# Reviewing a helical minibinder against an Erysipelotrichales recombinase

The target was a recombinase family protein from Erysipelotrichales, possibly a single domain of it.

Target sequence: MEKSKVFIYCRVSSCELRNLLDYQENTLRDLVCSINMNVVAVVKEVSNGKNSYTRGMQTLIHYISSQKIDSIAVYAQIRICIFNDLYAEFQMICDKYNVEIMTISSMKELYSIRLF

Starting binder, 94 residues: HDYEEALDQFRDQVDDIVDEAERLDDDDDDEDQAELYELADDMDDAIEEVRDLLEAGEAPPEVLDKYFDELEEYYDRIELALYQIREDARARRQ

The site combined a nonpolar patch (target I78, I82, F83), a basic and polar region (R11, S13, K50, R79) and a nonpolar ridge (L17, L20, Y23). Binder helix 1 lay against the patch, while helix 3 crossed the whole site. All structures and binding outcomes here were computed rather than measured. The starting design served as the first lead.

## Helix 3 across the site

The first variant combined D69E and Y75V. Binder D69 had formed a salt bridge with target K50, and binder Y75 had rested on target I78 and R79. Computed binding went down sharply. E69 kept its bridge, but V75 reached only I78, and binder E72 lost its bridge to R79. The tyrosine may have helped hold that arginine in place, though D69E could share the blame.

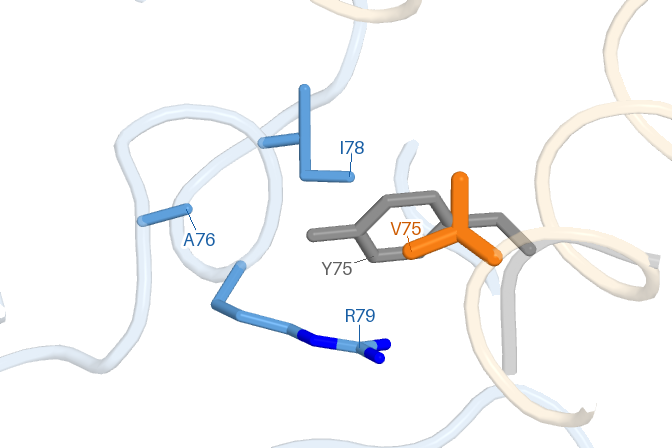
Y75V near target I78 and R79, with the old side chain gray, the new one orange and target residues blue. Only one of the repeated predictions is pictured each time, with dashes for its possible hydrogen bonds; the text follows the consensus of the predictions, so the two can differ.

D65Y and D76L each removed an acid. Binder D65 had bonded to target K50, while D76 had touched target V12 and L17, hydrogen-bonded to S13 and paired with R79. The variant was predicted to be very harmful. No reliable binding arrangement emerged, so the cause could not be traced to particular contacts.

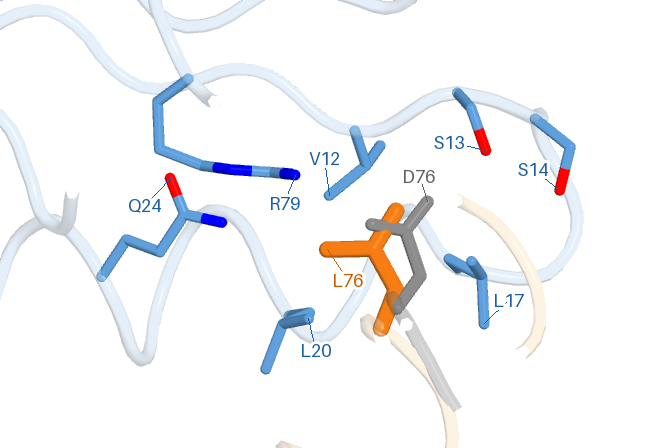
D76L beside target S13, L17 and R79.

Next came E73L and Y83H. Binder E73 had grazed target S13 and L17, and Y83 had leaned on target Y23. The pair was predicted to improve binding and became the current lead. L73 also brushed target S14 and E16, while H83 stayed on Y23. Removing an acid near E16 may have eased repulsion, but the contacts changed little and neither replacement was tested alone.

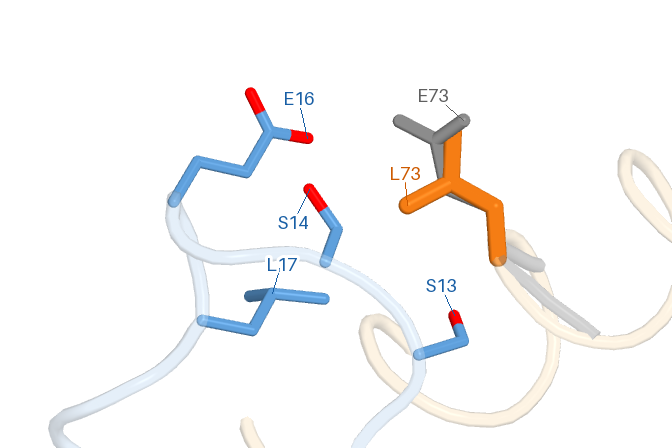
E73L near target S13, S14, E16 and L17.

E72W was paired with Y75L. Binder E72 had bridged target R11 and R79, touched S13 and hydrogen-bonded to the G49 backbone; binder Y75 had lain against R79. This variant scored below the current lead. Tryptophan packed broadly, reaching target I78 and I82, and bonded to the N48 backbone, while L75 only skimmed R79. The added surface apparently could not make up for the lost charge pairing and tyrosine packing.

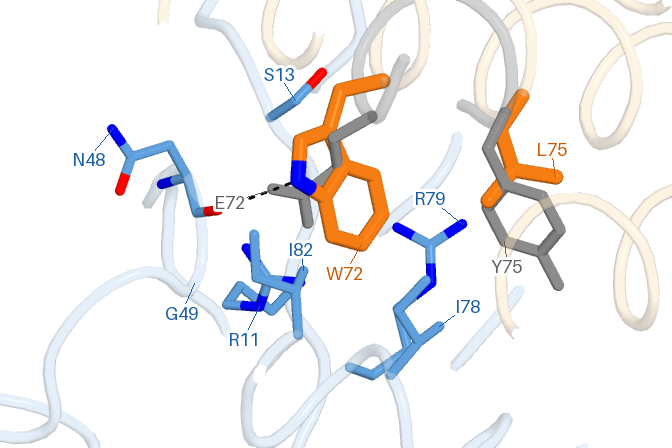
E72W and Y75L among target R11, I78, R79 and I82.

E5K and D76S altered binder E5, which lay against target N84, and D76, the partner of target S13 and R79. The replacements were predicted to be harmless, but without a gain the lead stayed. K5 still touched N84, and S76 touched target L17 and hydrogen-bonded to R79. A small polar group seemed able to stand in for the acid, at least in this pairing.

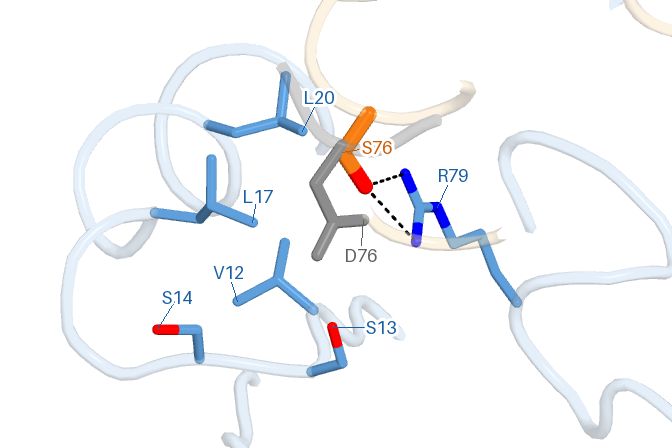
D76S beside target S13, L17 and R79.

## The nonpolar patch and its neighbors

A6Q changed a binder alanine resting on target F83, and D76Q again changed the acid beside target S13 and R79. The variant scored far below the current lead. Q76 kept the hydrogen bonds to S13 but lacked the salt bridge. Q6 moved onto target I82, which binder F10 and F68 no longer touched, so crowding at the patch may have contributed.

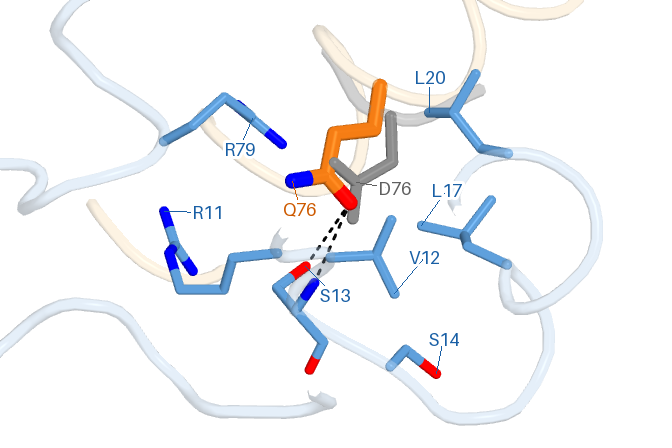
D76Q near target V12, S13, L20 and R79.

F68Q and E72N replaced the binder ring covering target I82 and F83 and the acid between target R11 and R79. Predicted binding fell steeply. Q68 retained only I82, and N72 touched target S13 and the N48 backbone without bridging either arginine. Nonpolar burial and charge pairing probably both suffered.

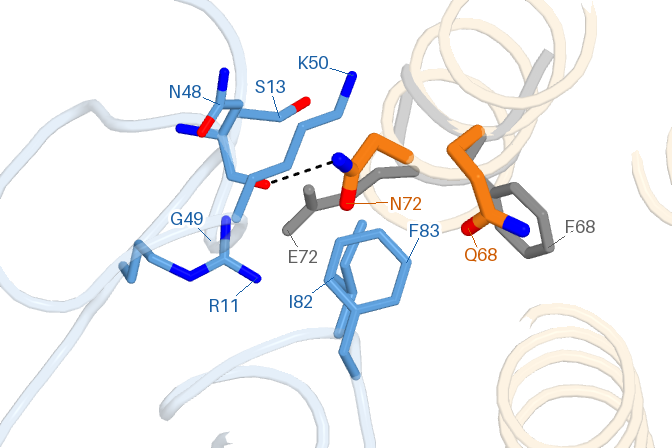
F68Q and E72N near target R11, I82 and F83.

With Y3G and F68I, the binder gave up aromatic rings that had both met target F83, with F68 also covering I82. The combination was predicted to impair binding. G3 made no lasting contact, and I68 touched target K50 and F83 but left I82. The patch was probably less well covered, and glycine may also have loosened helix 1.

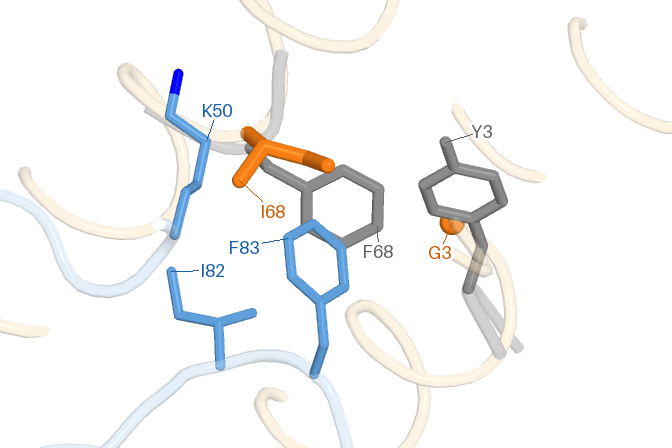
Y3G and F68I around target K50, I82 and F83.

## The ridge and the arginines

L73N and L80I changed binder L73, lightly touching the target around S14 and L17, and L80, seated on target L20 and Y23. Computed binding went down. N73 made the same faint contacts, whereas I80 sat on L17 and L20, away from Y23. Binder E72 lost its bridge to target R79, and binder E79 its hydrogen bond to target Q24. Isoleucine's branching near the backbone may have shifted the helix.

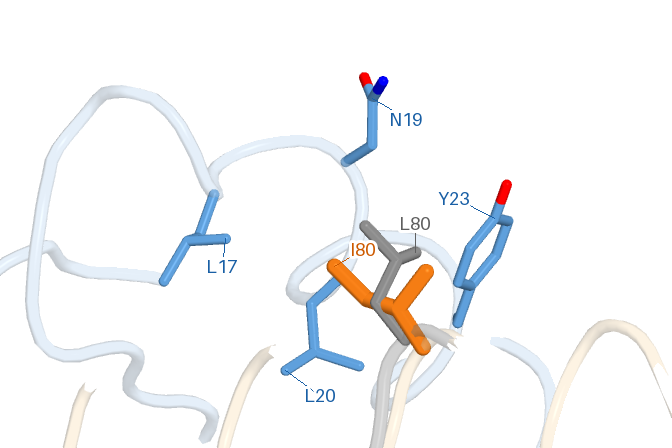
L80I against target L17, L20 and Y23.

Q13N shortened a binder side chain that grazed target A76, while E72L removed the acid shared by target R11 and R79. Together they were predicted to be harmful. N13 brushed target I78, and L72 packed against target S13, N48 and I82. As with tryptophan, nonpolar contact seemed a poor exchange for pairing with the arginines.

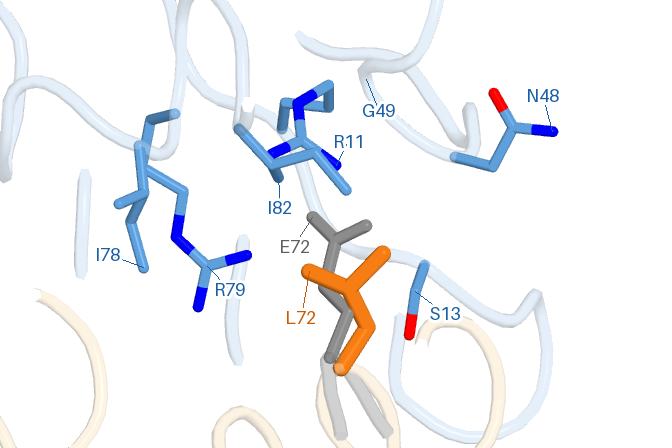
E72L near target R11, S13, R79 and I82.

## The rim of the interface and the S13 loop

Q9N and Q13E changed binder glutamines at the edge of the site, Q9 skimming target Q77 and I78, and Q13 target A76. The variant scored above the current lead and replaced it. Both new side chains packed on I78, and N9 hydrogen-bonded to target N84, although binder E5 lost its packing there. A closer fit around I78 plausibly helped, but the credit could not be divided.

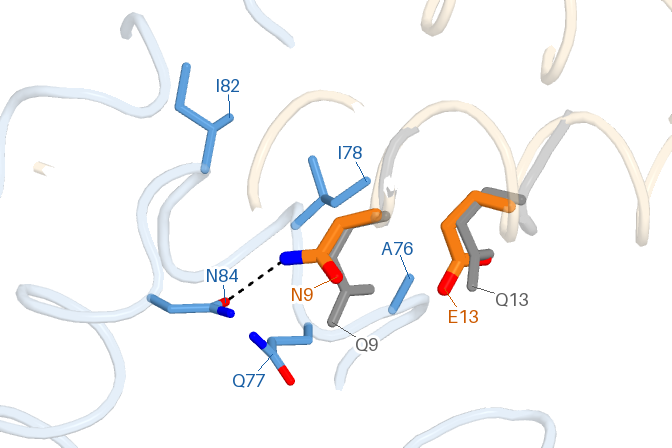
Q9N and Q13E around target I78 and N84.

E20D shortened a binder acid just within reach of target K108, and D65S changed a residue with a backbone hydrogen bond to target K50. Computed binding held steady, and the lead was retained. D20 remained marginal, while S65 kept the backbone bond and gained further hydrogen bonding to K50. Position 65 apparently did not need a charge.

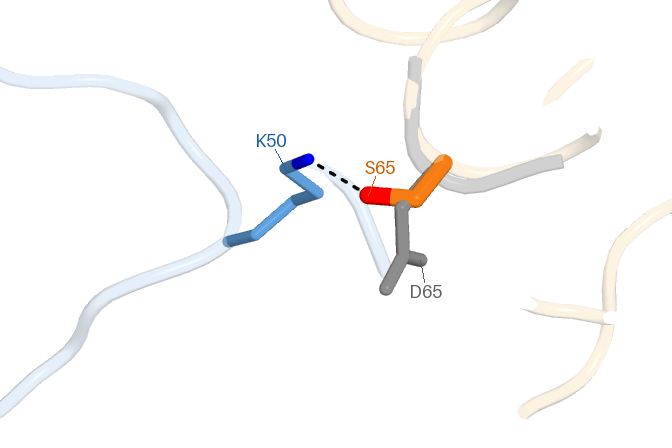
D65S beside target K50.

E20M altered the same binder residue near target K108, and D76N neutralized the acid facing target S13 and R79. The pair was predicted to impair binding. M20 found target L115 and F116, and N76 hydrogen-bonded to S13 and R79. However, the salt bridge and S13 backbone bond were gone, and binder N9 and F68 left target I78 and I82, respectively. Since serine had been tolerated at 76, lost charge alone seemed an incomplete explanation.

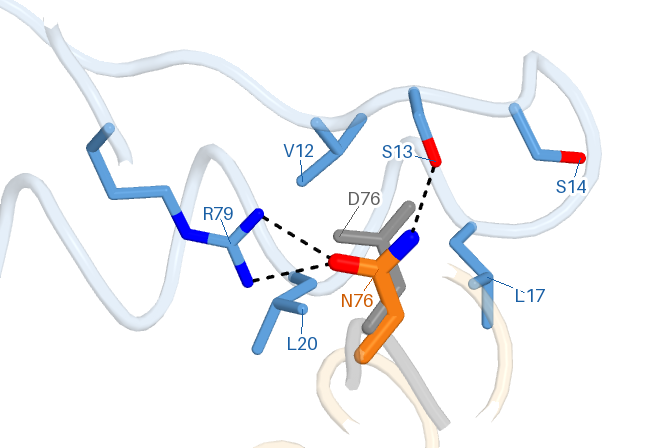
D76N near target S13, L17 and R79.

D16I and D32L replaced binder acids in helices 1 and 2, neither in regular contact with the target. They were predicted to be harmless, leaving the lead in place. I16 only brushed target S105 and L32 stayed clear, so both probably lay too far out to matter.

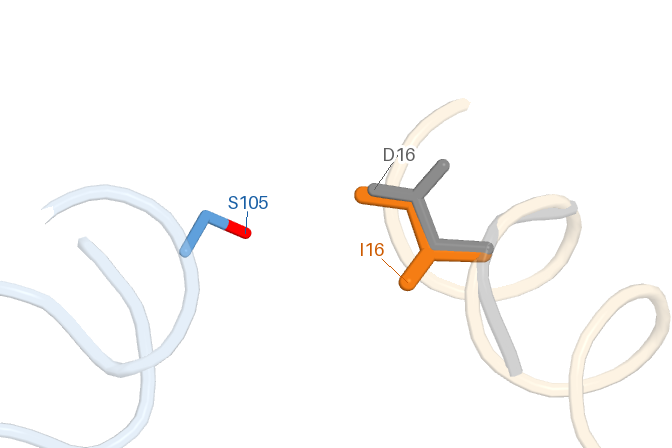
D16I near target S105.

E20Q neutralized the binder acid near target K108, and D76A removed the group bonded to target S13 and R79. Computed binding dropped heavily. Q20 remained peripheral, and A76 kept only its contact with target L17. Unlike serine, alanine could offer R79 no hydrogen bond, a likely contributor to the loss.

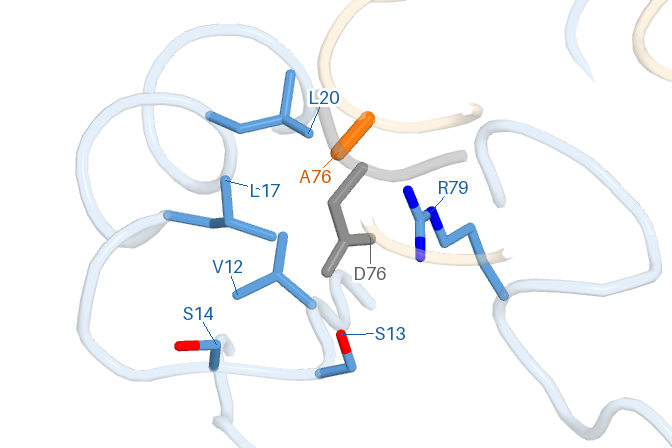
D76A beside target S13, L17 and R79.

V14A and Q84L changed binder positions with no persistent target contact. The variant scored level with the current lead and was not adopted. A14 stayed out of the interface and L84 merely grazed target Y23, presumably too little to count.

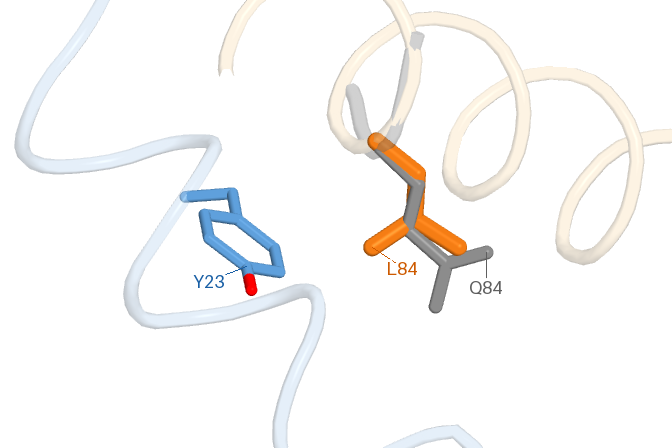
Q84L near target Y23.

D16I returned at its noncontacting binder position alongside E72D, which shortened the acid bridging target R11 and R79. Predicted binding was essentially unchanged, and the lead stood. I16 again brushed target S105. D72 lost the bond to the target G49 backbone but still paired with R11 and R79, suggesting that charge mattered more here than length.

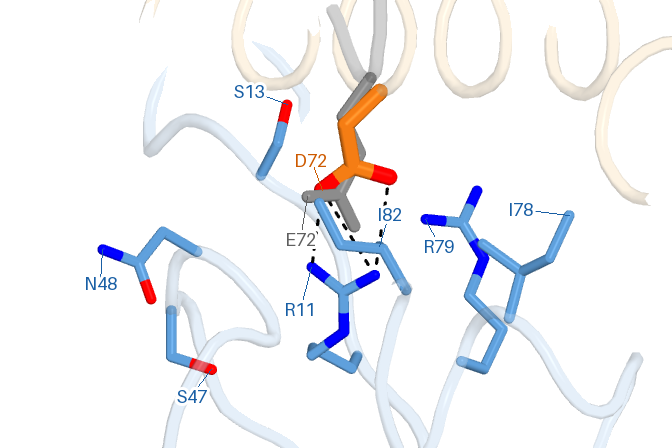
E72D beside target R11, S13 and R79.

## What the target asked of a binder

The best design carried Q9N, Q13E, E73L and Y83H. It scored above the start, and its interface was modelled with confidence.

Final sequence: HDYEEALDNFRDEVDDIVDEAERLDDDDDDEDQAELYELADDMDDAIEEVRDLLEAGEAPPEVLDKYFDELELYYDRIELALHQIREDARARRQ

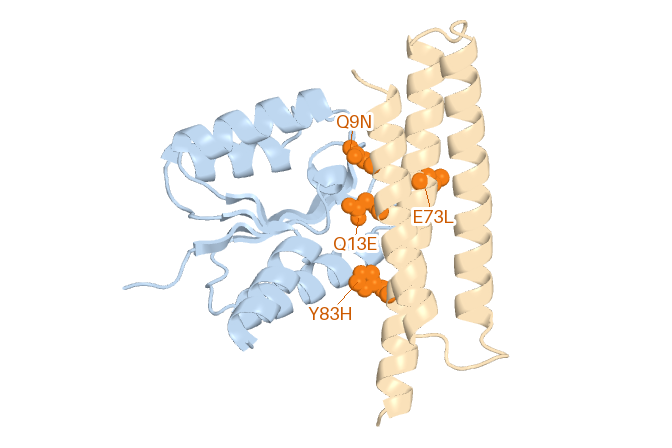
The final complex, with the target pale blue, the binder pale orange and side chains that differ from the start as orange spheres.

Every variant held paired replacements, so conclusions about single positions remained inferences. The predictions favored an acid at binder 72, either glutamate or aspartate, for target R11 and R79. They favored aspartate at 76 for target S13 and R79, with serine the only substitute tolerated. Binder E79 also paired with R79, and D69 with target K50.

Around this charged center, the predictions favored aromatic Y3 and F68 with small A6 on the target I82 and F83 patch, tyrosine at 75 over target I78 and R79, and leucine at 80 on the ridge. The preferred rim had binder N9 and E13 against target I78, L73 near target L17, and H83 on target Y23 and Y75.

The changes to avoid were neutralizing 72, putting nonpolar or amide side chains at 76, and shrinking the binder's aromatics at 3, 68 and 75. Added nonpolar groups at outlying positions 16, 32 and 84 brought no predicted benefit.